# Designing a minibinder against a bacterial HEAT repeat domain-containing protein

The target is a bacterial HEAT repeat domain-containing protein.

Target sequence: MRQHCSSSASRSLRFWLPCFIATVLLCSCQGPNYKVSDRGPWAGLASEEPVVRTQTIHAIAGTLNRNLAPLLFPLLNDRDKWVRLNARSTILLLAGERKDSAPKYDYLAPPRARRYAVSDHQQWWNRLSSPALLSP

Starting binder: DDDDDDDDDDDDDDDERQEKFMIKLFKIFAKRSSSNPQNLRALAKWINNNKDEIKENHKDEPYDKSEYKIIKILKKIFKKLIKKLKKKQKK

The predicted pose of the binder on its target:
Amino acid sequence: MRQHCSSSASRSLRFWLPCFIATVLLCSCQGPNYKVSDRGPWAGLASEEPVVRTQTIHAIAGTLNRNLAPLLFPLLNDRDKWVRLNARSTILLLAGERKDSAPKYDYLAPPRARRYAVSDHQQWWNRLSSPALLSP
Amino acid sequence: DDDDDDDDDDDDDDDERQEKFMIKLFKIFAKRSSSNPQNLRALAKWINNNKDEIKENHKDEPYDKSEYKIIKILKKIFKKLIKKLKKKQKK
Repeated sequence: MRQHCSSSASRSLRFWLPCFIATVLLCSCQGPNYKVSDRGPWAGLASEEPVVRTQTIHAIAGTLNRNLAPLLFPLLNDRDKWVRLNARSTILLLAGERKDSAPKYDYLAPPRARRYAVSDHQQWWNRLSSPALLSP
Repeated sequence: DDDDDDDDDDDDDDDERQEKFMIKLFKIFAKRSSSNPQNLRALAKWINNNKDEIKENHKDEPYDKSEYKIIKILKKIFKKLIKKLKKKQKK
């Protein structure tokens, strides 16, 4: 009697329907990542001190590791304009020759425009990281 | 104009203290990047990106005090960087 309450027919139907629904939901729910990294070697990006956030951005720039650029996209909406400036400049540095296709950005823009900039940069970067989808 | 001559150990204002730390961070970043020749070109691009972003946002408005000081600092660091690049070219 105790085991019948854990297994329902809806769970079975849910099992192979979720492959289809999860694919649709993942496409629909793949929104911008506004979360600033607060763990690991780049936890300084979440510091309350704008100087520490900037120092961490500079450390990322020094690696020249393009895989770290996504950590900077949320900082395009940082409350400190210097953090926003340093984040944008470092994103362009890590993009290298692909920086010419980067979205427009205004580090003094109001918060709504800055939120769009976060999304625009994430979409831009995803296009750079998806080599096979649209190639001839 | 003589704004470049100030030492950075006298400022008491909160804005000036934060600028002082920002100057220190740029100097530290420039020093570490300059020990690797590949990073010198990257640092130059990074400095120019910052200068271009500030200039584009002030076509219609004057710089505030902090932005003016940052532009002067970036120009100073860039001049030192170019001298270093020229010395490494000759060697």

All structures here are predictions, and every binding outcome is computed from them rather than measured.

## The surface around target Leu85

Variant 1 combines the binder mutations p.Phe21Trp/p.Glu53Gln. In helix 1, Phe21 rests against target Val51, while Glu53 in helix 2 contacts target Leu85 and forms a salt bridge with Arg88. Predicted affinity increases, and this variant becomes the parent sequence, the basis for further mutation.

Trp21 still meets Val51. Gln53 trades the salt bridge for hydrogen bonds to target Ser89 and the Leu85 backbone, and also touches Tyr107. A neutral amide, able to donate hydrogen bonds, may suit this site, although either mutation could explain the gain.

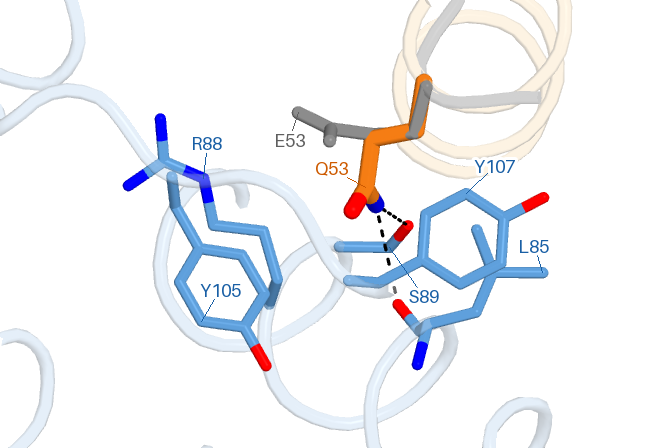
The p.Glu53Gln site, with the old side chain in gray, the new one in orange, and target Leu85, Arg88, Ser89, Tyr105 and Tyr107 in blue. Dashes in these pictures mark polar contacts in a single prediction; the description keeps to bonds found in a majority of the models.

Variant 2, p.Gln53Met, replaces the amide that bonds to target Leu85 and Ser89. The change is predicted to destabilize the complex, so Gln53 stays. Methionine lies against Leu85, Arg88 and Ser89 but makes neither hydrogen bond, suggesting that filling this space is not enough.

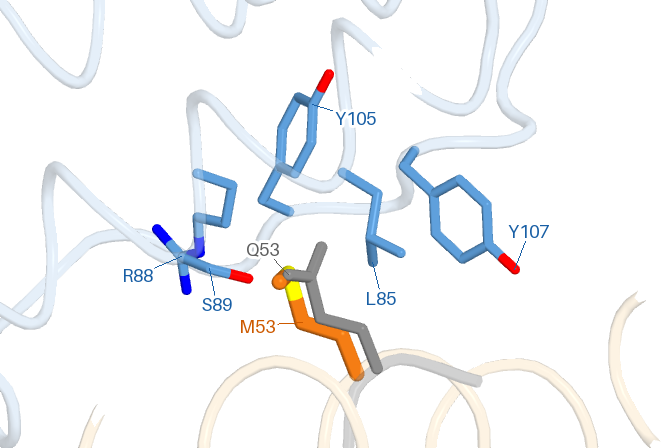
Mutation p.Gln53Met beside target Leu85, Arg88 and Ser89.

In variant 3, p.Asn50Thr alters a helix 2 residue that touches target Leu85 and hydrogen-bonds to Ser89 through both side chain and backbone. The mutation is predicted to stabilize the complex and joins the parent sequence.

Thr50 makes the same contacts, so these do not explain the gain. Elsewhere, binder Trp21, Gln38 and Ala42 pick up target Pro50, Leu64 and Leu93, respectively, while other contacts lapse. The branched threonine may subtly reseat the helices.

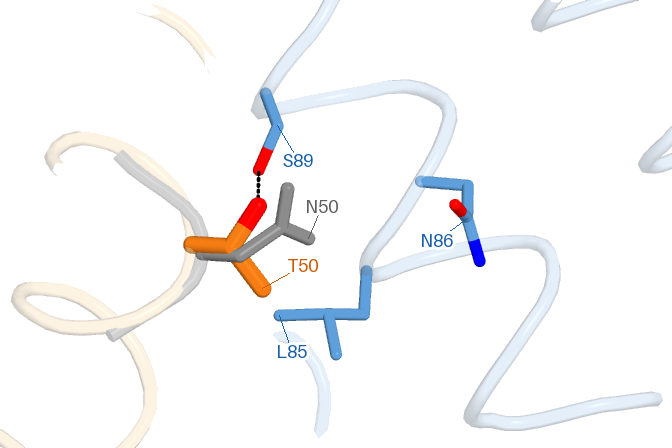
Mutation p.Asn50Thr with target Leu85, Asn86 and Ser89.

Variant 4, p.Ile54Val, shortens a helix 2 side chain lying against target Leu85 and Tyr107. Predicted affinity is essentially unchanged, and the parent sequence keeps Ile54. Valine retains only the Leu85 contact, so reaching Tyr107 from here seems dispensable.

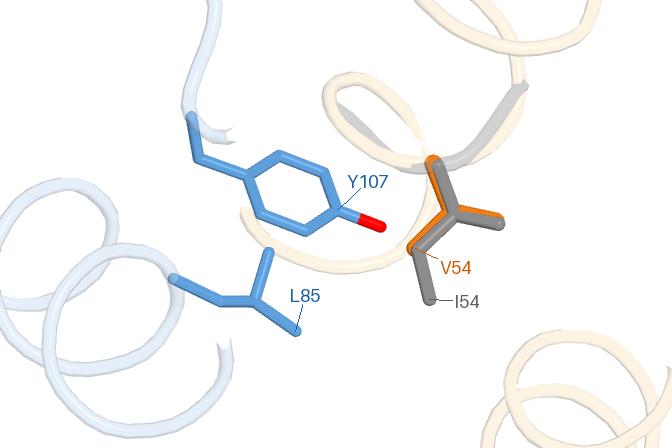
Mutation p.Ile54Val near target Leu85 and Tyr107.

## The target stretch from Val51 to Leu64

Variant 5 carries p.Leu25Val/p.Glu67Pro. Leu25 in helix 1 contacts target Val51, Thr54 and Gln55, and Glu67 in helix 3 hydrogen-bonds to target Tyr107. With this pair, predicted affinity increases, and both mutations are carried forward.

Val25 keeps leucine's partners, whereas Pro67 has no lasting contact with the target. Among other shifts, binder Glu19 reaches target Trp82, and binder Asn39 gains a hydrogen bond to the target's Gly62 backbone. A smaller side chain or a stiffer backbone might improve the overall fit, but their effects cannot be separated.

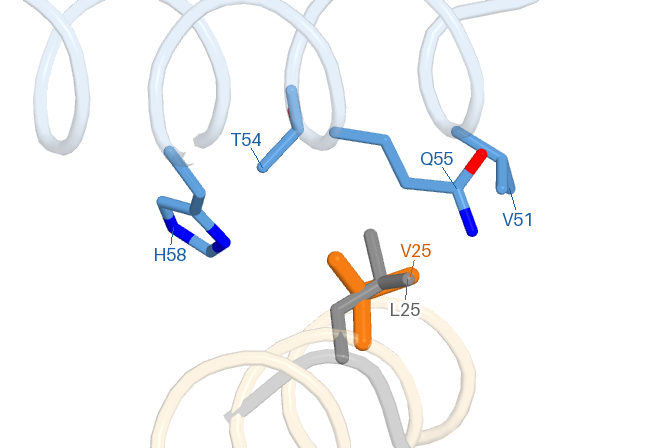
Mutation p.Leu25Val with target Val51, Thr54, Gln55 and His58.

Variant 6, p.Asn39Phe, puts an aromatic ring in place of the helix 2 amide bonded to target Gly62. Predicted affinity decreases sharply, and the variant is dropped. Phe39 touches Gly62 but cannot hydrogen-bond to it. Covering a polar backbone group with a bulky nonpolar ring is probably costly.

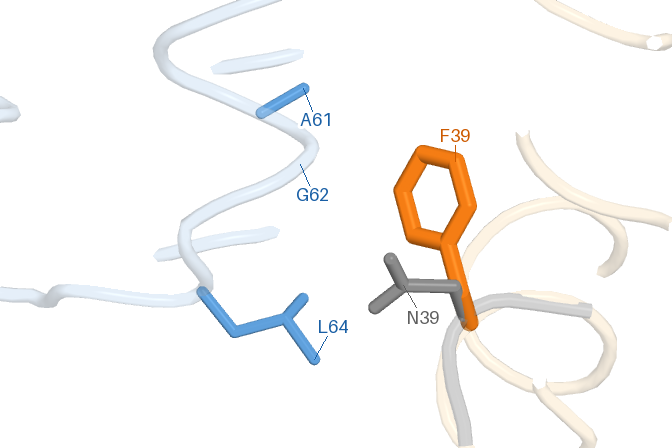
Mutation p.Asn39Phe beside target Ala61, Gly62 and Leu64.

Variant 7, p.Asn39Leu/p.Ala42Ile, changes the same Gly62 partner together with Ala42, which touches target Leu93. The pair is predicted to destabilize the complex, and neither is kept. Ile42 reaches target Leu64 as well as Leu93, but Leu39 meets Gly62 without a hydrogen bond, and binder Gln38 loses Leu64. The missing bond is again a plausible cause, though the larger residue at 42 may contribute.

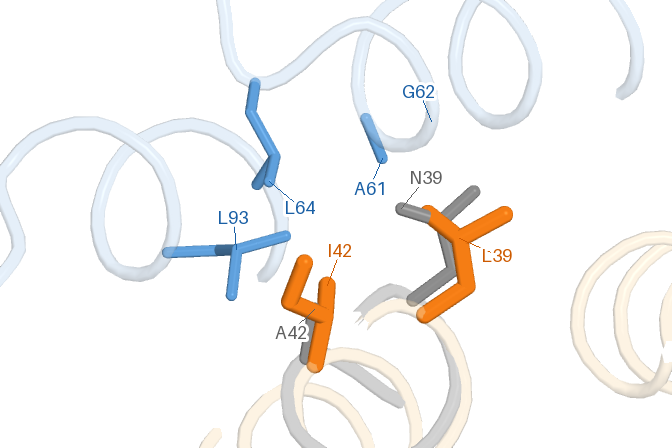
Mutations p.Asn39Leu/p.Ala42Ile with target Gly62, Leu64 and Leu93.

## Target Ser89 and the Tyr107 loop

Variant 8 introduces p.Asn49Ile/p.Ile54Val in helix 2. Asn49 contacts target Leu92 and hydrogen-bonds to Lys99 and the Ser89 backbone, while Ile54 now only grazes target Tyr107. Predicted affinity holds steady, leaving the parent sequence as it is.

Ile49 lies against target Ser89, Leu92, Leu93 and Lys99, and Val54 meets Leu85. Added nonpolar contact may offset the lost hydrogen bonds, which include the one from the binder's Thr50 backbone to Ser89.

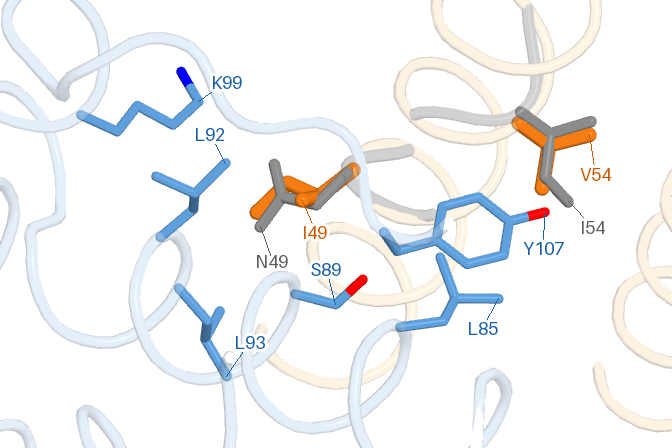
Mutations p.Asn49Ile/p.Ile54Val with target Leu85, Ser89, Leu92, Leu93, Lys99 and Tyr107.

Variant 9 is p.Asn57His/p.Ile73Lys. Asn57 in helix 2 rests on target loop residues Asp106 and Tyr107, and Ile73 in helix 3 has no consistent target partner. The modelled complex is about as stable as before, and neither mutation is adopted. His57 contacts target Asp106 and Leu108, apparently an even exchange, while Lys73 stays off the interface.

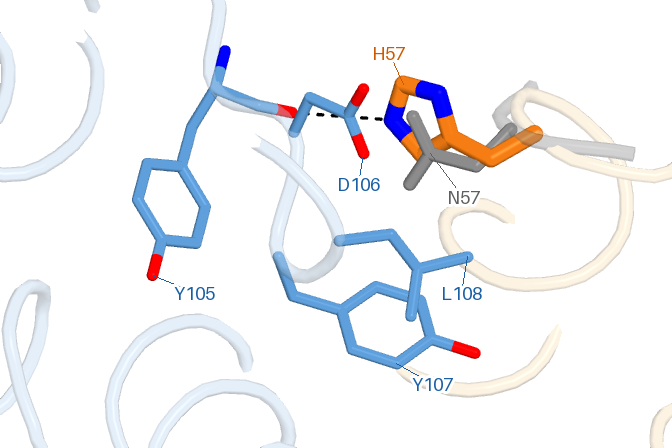
Mutation p.Asn57His near target Asp106, Tyr107 and Leu108.

In variant 10, p.Gln18Ser/p.Asn49Ile changes a helix 1 residue that brushes target Asp80 and Trp82, along with the amide bonded to target Ser89 and Lys99. No appreciable change in affinity is predicted, so the parent sequence stands. Ser18 makes no persistent contact, and Ile49 repeats its packing from variant 8. Position 49 appears to accept either polar or nonpolar contacts.

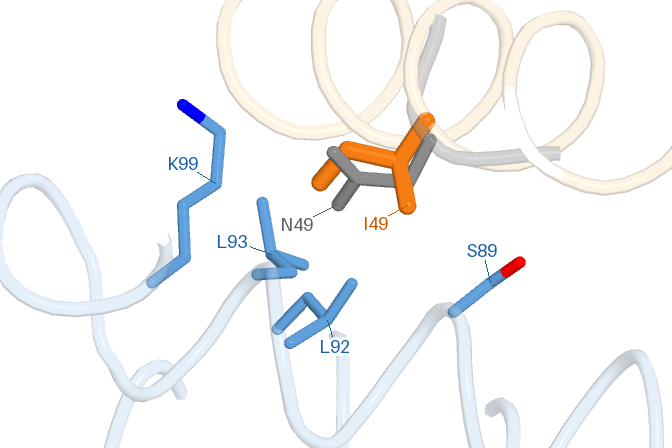
Mutation p.Asn49Ile with target Ser89, Leu92, Leu93 and Lys99.

Variant 11 makes p.Asn57His alone, at the contact with target Asp106 and Tyr107. Predicted affinity stays level, and Asn57 remains. Here histidine keeps both partners and hydrogen-bonds to Asp106 and the target's Tyr105 backbone. Such bonds may add little if they merely replace bonds to water.

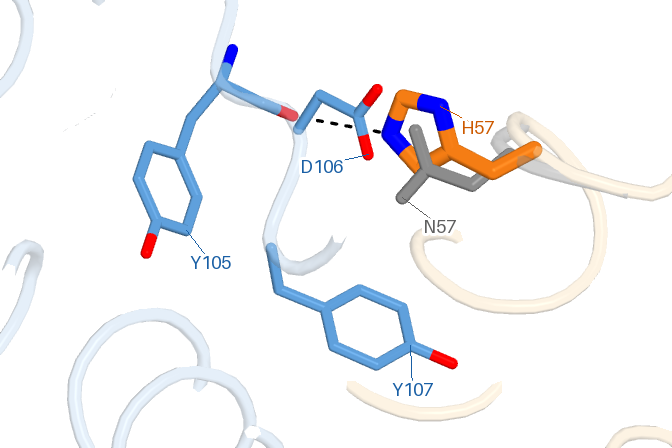
Mutation p.Asn57His beside target Tyr105, Asp106 and Tyr107.

Variant 12 combines p.Phe29Ser/p.Gln53His. Phe29 in helix 1 covers target His58 and Ala61, while Gln53 touches target Arg88 and bonds to Leu85 and Ser89. Together the mutations are predicted to destabilize the complex severely, and both are discarded.

Ser29 hydrogen-bonds to target His58 but loses Ala61. His53 lies among target Leu85, Arg88, Tyr105 and Tyr107 without glutamine's hydrogen bonds. Binder Asn39 and Asn49 also lose their bonds to the target backbone. This widespread disruption may explain the penalty, which cannot be assigned to either mutation alone.

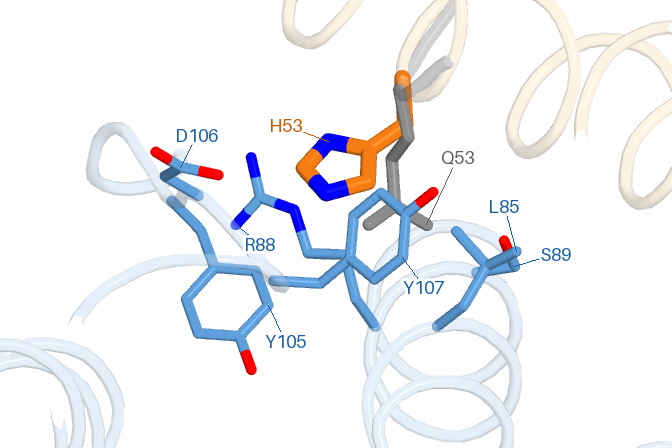
Mutation p.Gln53His with target Leu85, Arg88, Ser89, Tyr105 and Tyr107.

## Around binder helix 1 and the middle of helix 2

Variant 13, p.Asp15Glu, lengthens a loop residue that precedes helix 1 and has no regular target contact. The change is neutral for predicted affinity and is not retained. Glu15 keeps the charge and likewise finds no partner, which probably explains the result.

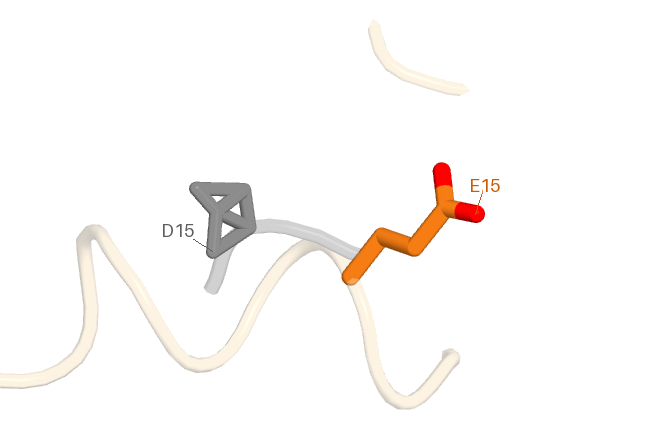
Mutation p.Asp15Glu, with the old binder overlaid on the new pose and no target residue near enough to draw.

Variant 14, p.Glu19Val/p.Phe29His, alters two helix 1 residues: Glu19 touches target Trp82, and Phe29 touches target His58 and Ala61. Predicted stability is much the same, so both mutations are set aside.

Val19 still meets Trp82, and His29 keeps only target His58. Binder Asp15 gains a salt bridge to target Lys81 and binder Gln18 a hydrogen bond to Trp82, while the binder's own His58 loses its bond to target Tyr107. A ring at 29 may preserve enough packing, though these other shifts could mask a cost.

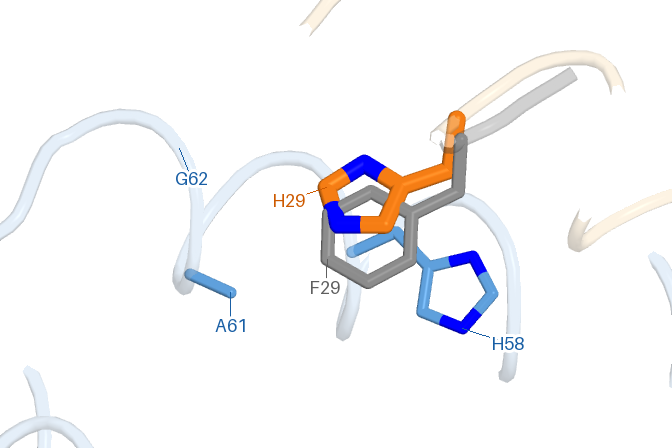
Mutation p.Phe29His near target His58, Ala61 and Gly62.

Variant 15 applies p.Ile54Val to the current parent sequence, where Ile54 only skims target Tyr107. Predicted affinity hardly moves, and isoleucine stays. Valine makes the same glancing contact, and binder Pro67 reaches target Trp82. Isoleucine's extra carbon again seems unimportant.

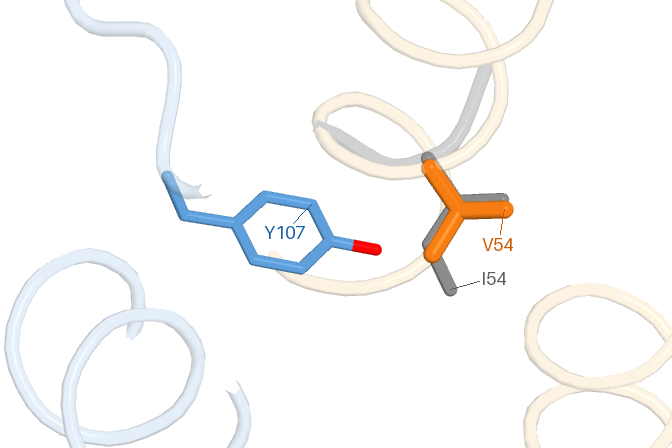
Mutation p.Ile54Val beside target Tyr107.

Variant 16, p.Trp46Ile, replaces a large helix 2 side chain that contacts target Asn86 and Ser89 and hydrogen-bonds to Thr90. The complex is predicted to be about equally stable, and Trp46 is retained.

Ile46 touches target Ser89 and Leu93, while binder Phe26 gains target His58 and Asn86, perhaps compensating for the missing ring. Binder Asn39 loses its bond to the Gly62 backbone, but neighboring Gln38 forms one instead, which may explain why the loss is tolerated here.

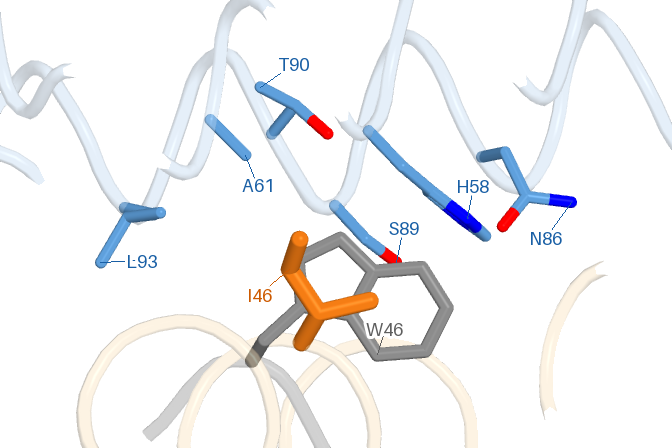
Mutation p.Trp46Ile with target His58, Asn86, Ser89, Thr90 and Leu93.

## The interface as a whole

The best design is variant 5, which carries p.Phe21Trp/p.Leu25Val/p.Asn50Thr/p.Glu53Gln/p.Glu67Pro. Its predicted affinity is far above that of the starting binder, and its interface is modelled with confidence.

Final sequence: DDDDDDDDDDDDDDDERQEKWMIKVFKIFAKRSSSNPQNLRALAKWINNTKDQIKENHKDEPYDKSPYKIIKILKKIFKKLIKKLKKKQKK

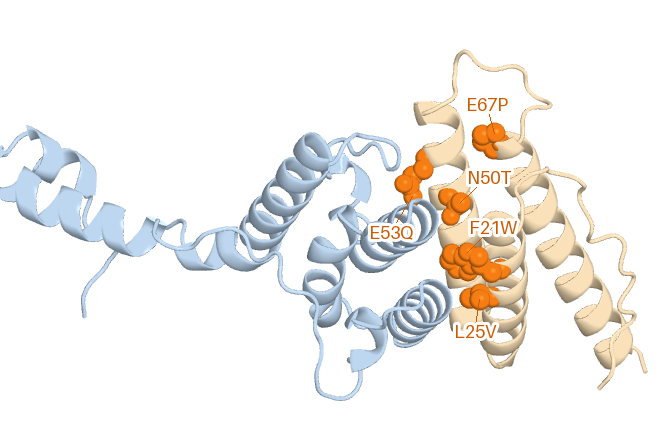
The final complex, with the target in pale blue, the binder in pale orange and side chains that differ from the start as orange spheres.

The predictions favor a binder that pairs nonpolar packing from helix 1 with well-placed hydrogen bonds from helix 2. On helix 1, Trp21, Met22, Val25 and Phe29 cover the target from Pro50 to Ala61 and at Trp82, although no variant isolates their contributions. On helix 2, the clearest preferences are threonine at 50 and glutamine at 53, both engaging target Leu85 and Ser89, and an amide such as Asn39 that bonds to the target's Gly62 backbone.

Other binder contacts look more permissive: isoleucine at 46 or 49, valine at 54 and histidine at 57 all appear in variants with little predicted change. The predictions argue against large nonpolar residues at 39, methionine at 53, and serine at 29 combined with histidine at 53.